Student: The target is a putative bacteriophage-related protein from an unclassified Thiomonas: MQHQTAHTDPRALLRKSQIIGGAGQQPLLPIKNTTFYALIQAGKFPAPKKIGRSSFWPAAEVFAAIEKLTAEG

The starting binder is an antibody Fv: VH: QVQLQQPGAELVRPGASVKLSCKASGYTVLAVNYNWFKQRPDQGLEWIGRIFLLSGSVHYNQKFKDKAILTVDRSSSTAYMQLSSLTSEDSAVYYCTRSYYDIDKKRLTGYWGQGTSVTVSS VL: DVVMTQTPLSLPVSLGDQASISCRSSQTLLDSDGNNYLHWYLQKPGQSPKLLIYKASNRASGVPDRFSGSGSGTDFTLKISRVEAEDLGVYFCSQNLNGTVTFGGGTKLEIK

A model of the two together, with the target as the first chain:
Amino acid sequence: MQHQTAHTDPRALLRKSQIIGGAGQQPLLPIKNTTFYALIQAGKFPAPKKIGRSSFWPAAEVFAAIEKLTAEG
Amino acid sequence: QVQLQQPGAELVRPGASVKLSCKASGYTVLAVNYNWFKQRPDQGLEWIGRIFLLSGSVHYNQKFKDKAILTVDRSSSTAYMQLSSLTSEDSAVYYCTRSYYDIDKKRLTGYWGQGTSVTVSS
Amino acid sequence: DVVMTQTPLSLPVSLGDQASISCRSSQTLLDSDGNNYLHWYLQKPGQSPKLLIYKASNRASGVPDRFSGSGSGTDFTLKISRVEAEDLGVYFCSQNLNGTVTFGGGTKLEIK
């Protein structure tokens, strides 16, 4: 199965499924749901912005957090 | 298994520029960092810089910021390094590396290309 | 700049001996997350370096258990419990704590 192109606009608002995957989307950071929320609680990933009942993450903050989390060597 | 493909050798003239490639084969994720290193035959390793494939964010060793330009092509999972104003001091083997830290497994995997030997001669 | 100092520069051994290589950094490599950002590589003749140990004490995939890393802060050691012929080459330590990378000068492990 070919992967879809990930969203790269730093001004976009991303949903969780665009970050860790879901509904056939290619994840930016392929981690478990429980790991994702543990990182937020530990301050290692940005907390969501609430718009109505939905959670979103600014893409620029997501990219910076992922870079830091994966820069190991 | 991911492999990094680098050209084996480049012969260039002083004052010229060269663009070195580092192509990841097979399936790759975007959340990876590419690092570039310089090694002369009788010397240790020097870090040139790092580029994050997803965003194109670059961090340079201060020594190389006016010598090297790092870029990526996300669609082909290829990292590039352009070296400019070449002198004999730039003759070296240049390695690219790609590393991935699996947060769930707490495991680092790292791949080194075989290196490109750049020879600067008149 | 974080300066990495390796000793010895050359380490002659007999096969089966224990070998010990020291790496000292000019600044602590222990981060607030409890990890030491110190890594060990082996470069065999004609090959690219290969990762042996990451974060001071974790063996990379496929690395035999005769390799072990220890230390914290500024002082680190790589030990080989029983040197085999395939272990010969140049060993490098490196650090990447603050987003920059520096290497030690290398230790050549060779047969006496």
């Amino acid at each position: 199965m070919q992967h879809q192109t990930a969203h790269t606009d730093p001004r976009a608002l991303l949903r969780k499924s665009q970050i860790i995957g879901g509904a056939g989307q290619q994840p930016l950071l392929p981690i478990k749901n429980t790991t994702f929320y543990a990182l937020i609680q530990a301050g290692k990933f940005p907390a969501p912005k609430k718009i109505g009942r939905s959670s979103f993450w600014p893409a620029a903050e997501v990219f910076a957090a992922i870079e830091k989390l994966t820069a190991e060597g | 298994q991911v492999q990094l493909q680098q050209p084996g050798a480049e012969l260039v003239r002083p004052g010229a520029s060269v663009k070195l490639s580092c192509k990841a084969s097979g399936y790759t994720v975007l959340a990876v960092n590419y690092n570039w290193f310089k090694q002369r035959p009788d010397q240790g390793l020097e870090w040139i810089g790092r580029i994050f494939l997803l965003s194109g964010s670059v961090h340079y060793n201060q020594k190389f910021k006016d010598k090297a330009i790092l870029t990526v092509d996300r669609s082909s999972s290829t990292a590039y390094m352009q070296l400019s104003s070449l002198t004999s001091e730039d003759s070296a083997v240049y390695y690219c590396t790609r590393s991935y830290y699996d947060i769930d497994k707490k495991r680092l995997t790292g791949y080194w290309g075989q290196g490109t030997s750049v020879t600067v001669s008149s | 700049d974080v300066v990495m100092t390796q000793t010895p520069l050359s380490l002659p051994v007999s096969l089966g001996d224990q070998a010990s290589i020291s790496c000292r950094s000019s600044q602590t490599l222990l981060d607030s997350d409890g990890n030491n950002y110190l890594h060990w590589y082996l470069q065999k003749p004609g090959q690219s370096p290969k990762l042996l140990i990451y974060k001071a004490s974790n063996r990379a995939s496929g690395v035999p258990d005769r390799f072990s890393g220890s230390g914290s802060g500024t002082d680190f050691t790589l030990k080989i419990s029983r040197v085999e012929a395939e272990d010969l080459g140049v060993y490098f330590c490196s650090q990447n704590l603050n987003g920059t990378v520096t290497f030690g000068g290398g230790t050549k492990l060779e047969i006496k």

Where do they meet?

Tutor: All structures and outcomes here are computational predictions, not measurements. Binder residues are marked HC (heavy chain) or LC (light chain) and numbered sequentially along each chain; unmarked residues are the target's. CDR-H2 lies against L28 and the helical residues F63, I66 and E67, with CDR-H1 alongside at T70 and A71. CDR-H3 reaches loop residues L29, I31 and K32, and shares E72 with the light chain.

Student: HC A31 grazes L28, I66 and T70, HC F52 rests against I66 and E67, and HC S57 hydrogen-bonds to E67. Does HC A31L+F52Y+S57D make the binder stickier?

Tutor: No, it is predicted to be less sticky, so the starting design remains the incumbent, our best so far. The mutant docks differently: HC L31 brushes P30, HC Y52 meets L28, F63 and I66, and HC D57 contacts L28 and hydrogen-bonds to T8. An aspartate may be repelled by E67, but any of the three mutations could be responsible.

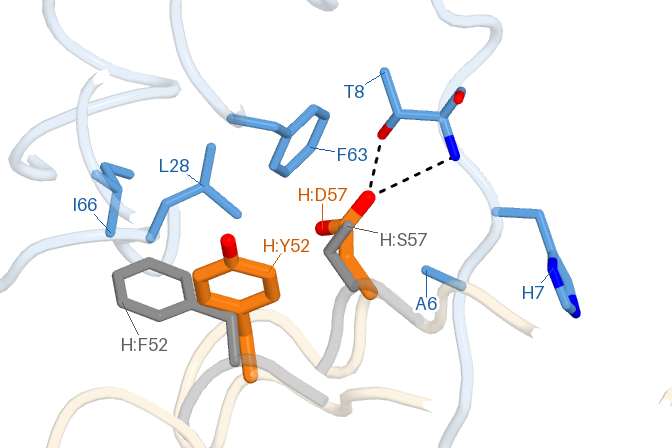
HC F52Y+S57D near T8, L28, F63 and I66, with the old binder laid onto the new pose, old side chains gray, new ones orange and target residues blue. Each close-up shows one of several predicted models, with close polar atoms joined by dashes; only those that persist from model to model count as bonds in the text.

Student: HC Y27 has no stable contact, HC S55 touches F63, and HC D104 lies against I31 and K32, hydrogen-bonding to T35 and the K32 backbone. Is binding stronger or weaker with HC Y27K+S55G+D104Q?

Tutor: Neither; it is predicted to be about equal, and the incumbent stays. HC K27 and HC Q104 hold nothing steadily, while HC G55 skims F63. The pose shifts, costing CDR-H3 further contacts, but gains such as a salt bridge from HC R50 to E67 may compensate.

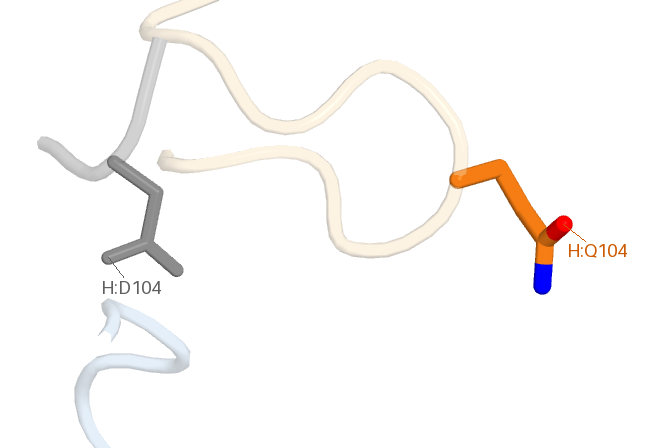
HC D104Q, with the old binder laid onto the new pose and no target residue close enough to draw.

Student: HC L54 nestles against L28 and F63. Would HC L54E bind more weakly than the incumbent, or more strongly?

Tutor: Far more weakly, by prediction. No reliable pose emerges, so the new contacts are unknown. Burying a carboxylate among hydrophobic side chains probably strips away its water without supplying a polar partner.

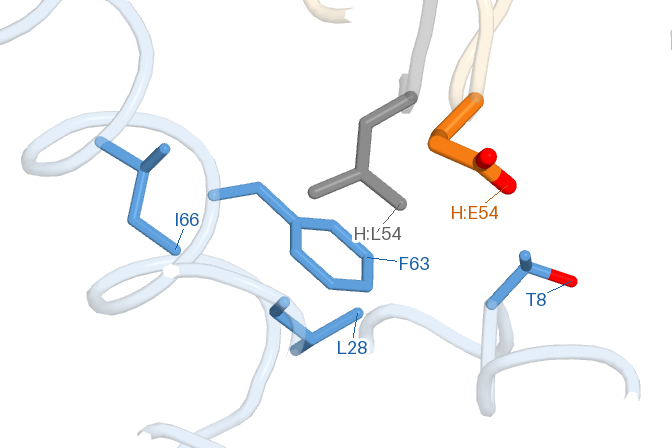
HC L54E laid onto the earlier pose, near L28, F63 and I66.

Student: HC L30 just reaches A6, and HC Y100 just reaches P30. Is HC L30S+Y100R worth synthesizing for tighter binding?

Tutor: No, it is expected to bind worse. Neither new residue finds a lasting partner, and as the pose moves, HC N33 loses T70 and A71 and HC L54 loses L28. One or both original residues may help position the loops.

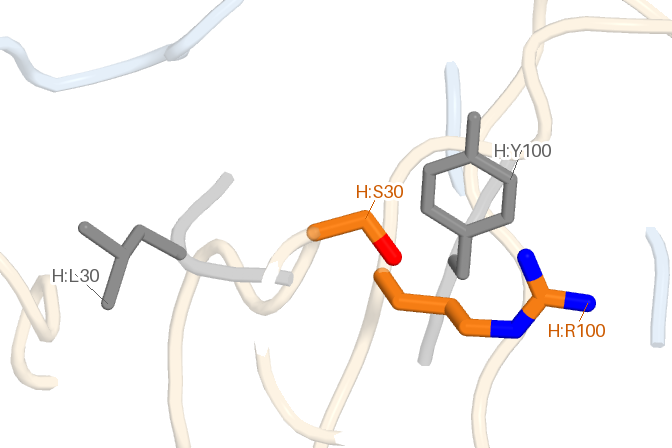
HC L30S+Y100R, with the old binder laid onto the new pose and no target residue within drawing range.

Student: HC N33 hydrogen-bonds to T70 and leans on A71. Does HC N33V make the binder stickier?

Tutor: No, the prediction is less sticky. Valine keeps neither contact. Its short, branched side chain cannot hydrogen-bond, which probably suits this polar spot poorly.

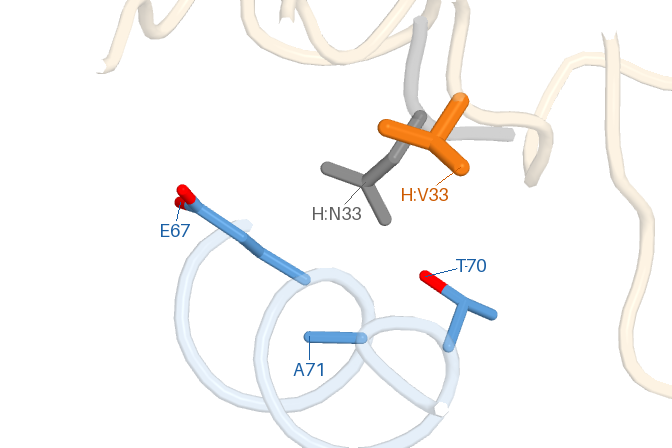
HC N33V beside E67, T70 and A71.

Student: HC S55 contacts F63, and HC Y101 lies against E72. Which word fits the binding of HC S55R+Y101N, stronger or weaker?

Tutor: Weaker, as modelled. HC R55 keeps F63 and adds a salt bridge to E67, while HC N101 only grazes P30. In the shifted pose HC R50 gains A71, but HC N33 loses A71, HC L54 loses L28, and HC H59 loses its hydrogen bond to E67. The new bridge apparently cannot repay the losses.

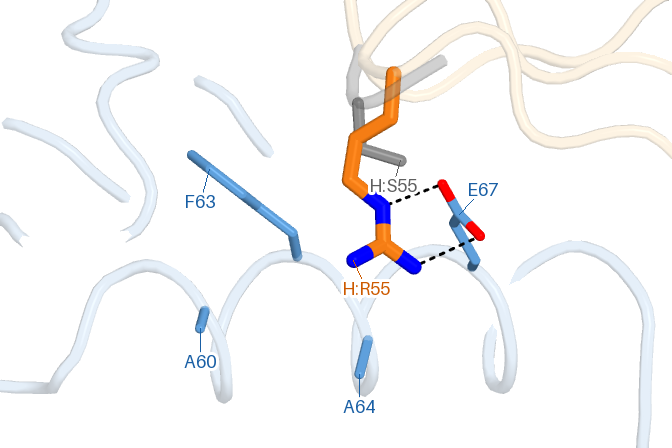
HC S55R beside F63 and E67.

Student: HC A31 lightly touches L28, I66 and T70, as LC N96 does A71, E72 and G73. Would HC A31L + LC N96V bind more weakly or more strongly?

Tutor: More weakly, the prediction says. HC L31 presses against L28, L29 and P30, LC V96 skims E72 and G73, and LC D33 gains K44. However, HC L54 loses L28, so the larger residue may be displacing a useful neighbour. The light-chain mutation could also contribute.

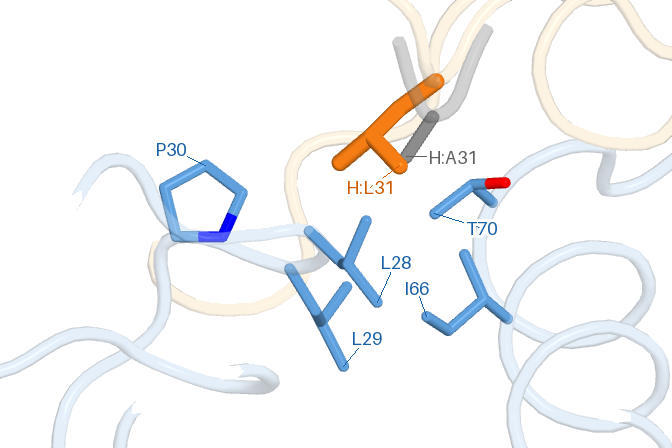
HC A31L among L28, L29, P30, I66 and T70.

Student: HC A31 has those same faint contacts, and HC G110 has no steady one. Is HC A31P+G110M worth making for tighter binding?

Tutor: Yes, likely worth it: predicted binding improves, and this mutant becomes the incumbent. HC P31 fits against L28, P30, I66 and T70, and HC L54 gains I66, although HC N33 loses its hold on T70 and A71. Compact proline may fill the space while stiffening the loop. HC M110 makes no stable contact, but an indirect contribution remains possible.

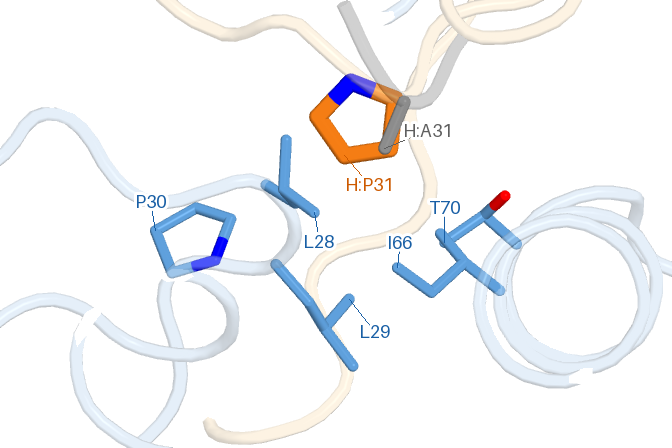
HC A31P among L28, L29, P30, I66 and T70.

Student: Now HC L30 rests on Q26, and HC Y101 on T70 and E72. Does HC L30G+Y101N make this binder stickier?

Tutor: No, it is computed to be less sticky. HC G30 lets go of Q26, while HC N101 hydrogen-bonds to E72 and the L69 backbone. HC N33 recovers its contacts and HC R50 meets A71, but HC L54 loses I66. The added hydrogen bonds seem not to replace the lost packing, and glycine may loosen the loop.

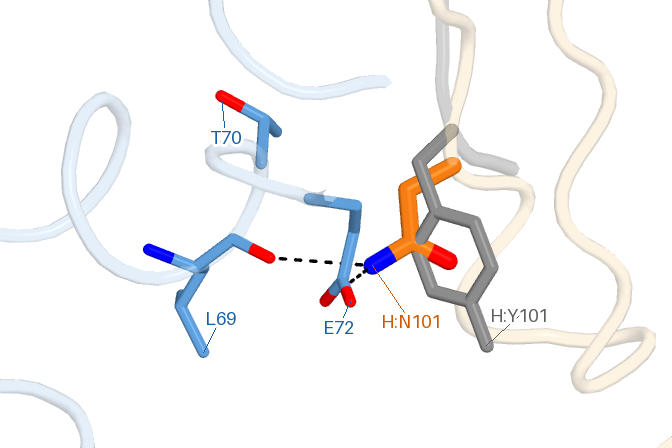
HC Y101N beside L69, T70 and E72.

Student: HC F52 sits against I66 and E67. Is binding stronger or weaker with HC F52L?

Tutor: Far weaker in the prediction, with no trustworthy pose to inspect. Leucine is hydrophobic too, so the size and flat shape of the ring probably matter.

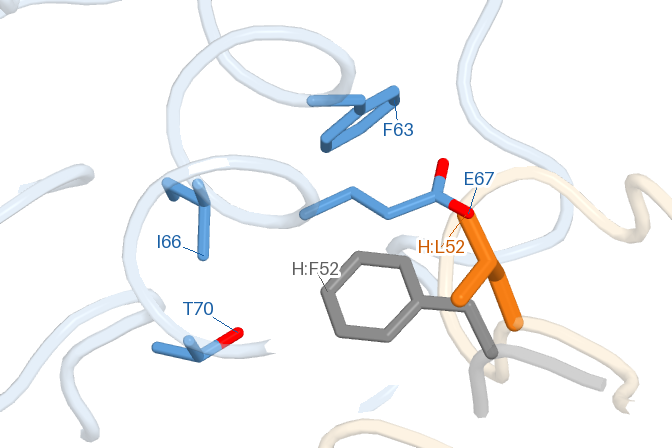
HC F52L laid onto the earlier pose, near F63, I66, E67 and T70.

Student: HC L30 contacts Q26, HC Y101 covers T70 and E72, and HC L108 brushes E72. Would HC L30M+Y101N+L108G bind more weakly than the incumbent, or more strongly?

Tutor: Much more weakly, as modelled. The pose shifts, HC M30 only grazes Q26, and HC G108 has no steady partner. HC N101 touches T70 and hydrogen-bonds to the L69 backbone. Removing two bulky side chains may undermine CDR-H3. HC Y101N recurs in losing mutants, though always with other mutations, so its share is uncertain.

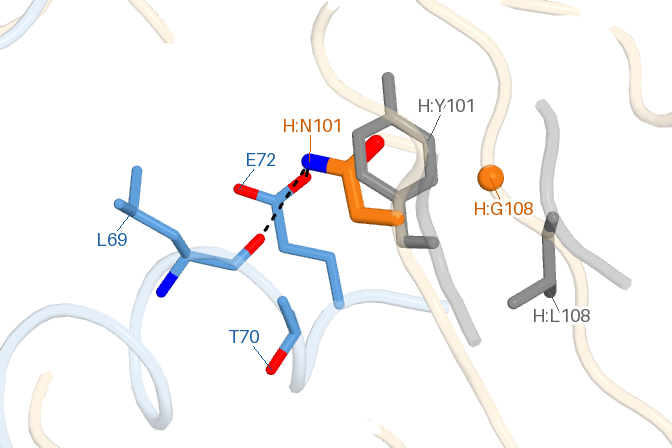
HC Y101N+L108G beside L69, T70 and E72.

Student: HC F52 meets I66 and E67, HC Y100 skims P30, and HC Y101 meets T70 and E72. Is HC F52Y+Y100R+Y101F worth synthesizing for tighter binding?

Tutor: No, it is expected to bind far worse. Without a dependable pose, contacts cannot explain why. An extra hydroxyl may fit badly at HC position 52, but the three effects cannot be separated.

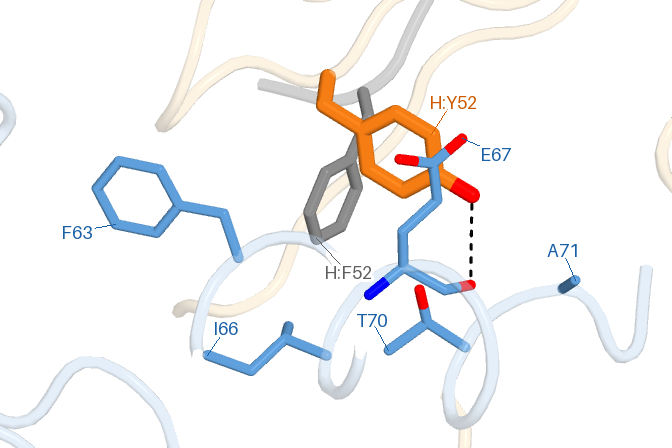
HC F52Y near F63, I66, E67, T70 and A71.

Student: HC L54 is tucked against L28, F63 and I66. Does HC L54A make the binder stickier?

Tutor: No, less sticky by prediction. Alanine reaches only F63. Together with the glutamate result, this suggests that the patch needs a side chain both nonpolar and large enough to span it.

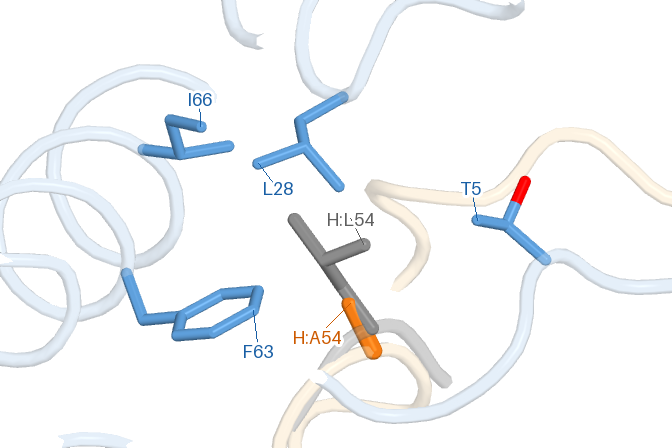
HC L54A beside L28, F63 and I66.

Student: HC P31 fits against L28, P30, I66 and T70. Which word describes the binding of HC P31L, stronger or weaker?

Tutor: Weaker, by a large predicted margin. Leucine lies against L29 and P30 rather than the helix, and HC L54 again loses L28. New contacts from HC N33, HC R50 and LC D33 do not rescue it. This single mutation isolates a preference for proline over leucine, plausibly for its compactness and constrained backbone.

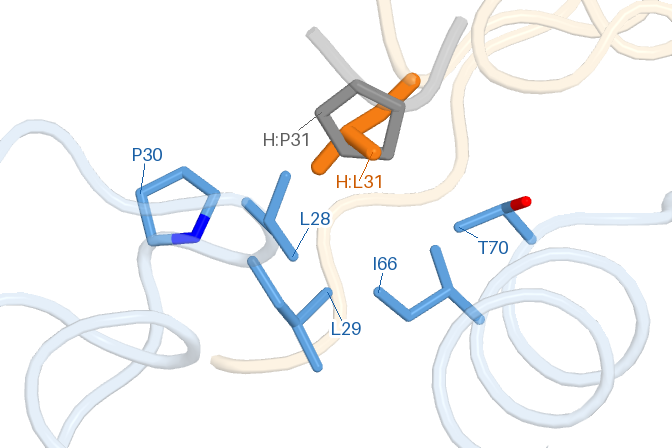
HC P31L among L28, L29, P30, I66 and T70.

Student: In the incumbent, HC N33 only brushes T70 and A71. Would HC N33H bind more weakly or more strongly?

Tutor: More strongly, by prediction, making it the new incumbent. Histidine lies against E67, T70 and A71 and hydrogen-bonds to T70 and the E67 backbone. T70 also gains packing from HC Y100 and hydrogen bonds from the backbones of HC P31 and HC Y101. The ring probably offers more reach and surface than asparagine, with the polar atoms that valine lacks.

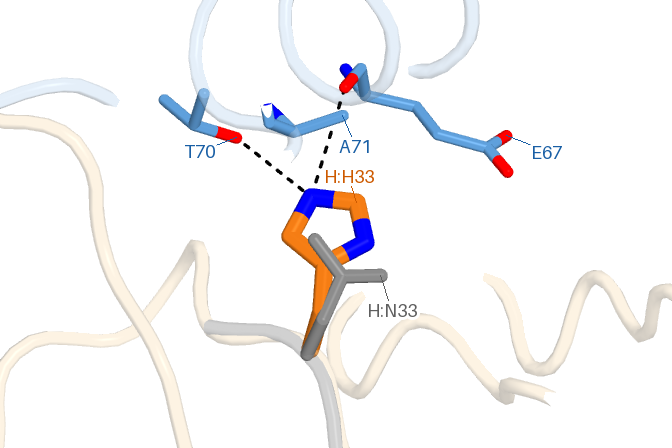
HC N33H beside E67, T70 and A71.

Student: HC V29 grazes P30, HC S57 hydrogen-bonds to E67, and LC Y37 skims E72 and G73. Is HC V29F+S57R + LC Y37S worth making for tighter binding?

Tutor: Yes, it is predicted to bind better and becomes the incumbent. HC F29 settles onto P30, HC R57 forms a salt bridge with E67, and LC S37 just reaches G73. LC D33 gains a salt bridge to K44, and LC H39 a hydrogen bond to the E72 backbone, perhaps because serine leaves more room. HC L30 loses Q26, and HC P31 loses L28 and P30. Charge pairing and aromatic packing plausibly outweigh that, though no single mutation can take the credit.

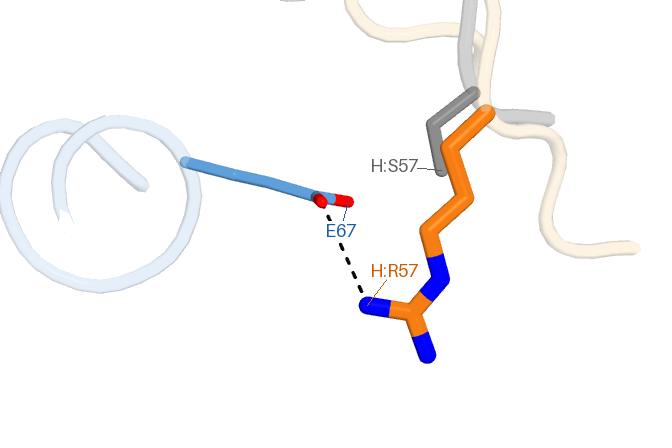
HC S57R beside E67.

Student: Which design is best overall?

Tutor: That incumbent, carrying HC V29F+A31P+N33H+S57R+G110M + LC Y37S. It is predicted to bind far better than the start, with a confidently modelled interface. Its sequence is: VH: QVQLQQPGAELVRPGASVKLSCKASGYTFLPVHYNWFKQRPDQGLEWIGRIFLLSGRVHYNQKFKDKAILTVDRSSSTAYMQLSSLTSEDSAVYYCTRSYYDIDKKRLTMYWGQGTSVTVSS VL: DVVMTQTPLSLPVSLGDQASISCRSSQTLLDSDGNNSLHWYLQKPGQSPKLLIYKASNRASGVPDRFSGSGSGTDFTLKISRVEAEDLGVYFCSQNLNGTVTFGGGTKLEIK

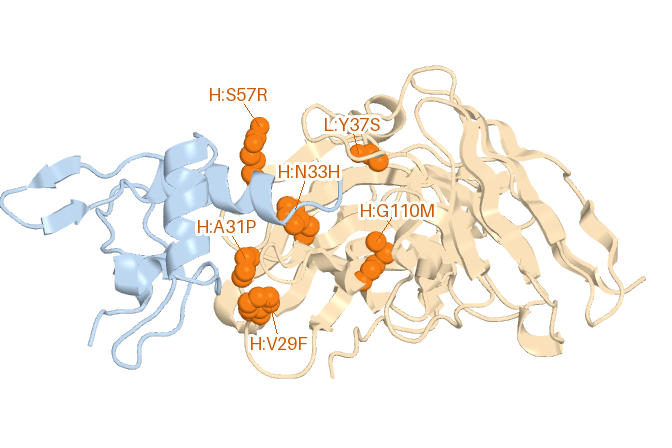
The final complex, with the target pale blue, the binder pale orange and side chains that differ from the start as orange spheres.

Student: So what does this target want from a binder?

Tutor: The predictions favor hydrophobic cover over F63 and I66, bordered by polar partners for E67 and T70. Single mutations give the clearest support to proline at HC 31, a hydrogen-bonding histidine ring at HC 33, phenylalanine at HC 52 and a sizeable nonpolar residue such as leucine at HC 54.

Combined mutations suggest, less certainly, an aromatic ring at HC 29, a positive charge at HC 57, tyrosines at HC 100 and 101, and a small residue at LC 37. HC I103 and HC D104 hold the target loop around I31, although the aspartate appears replaceable in one combination.

The predictions argue against glutamate or alanine at HC 54, leucine at HC 31 or 52, and valine at HC 33. They also discourage trading established packing for an extra hydrogen bond or salt bridge.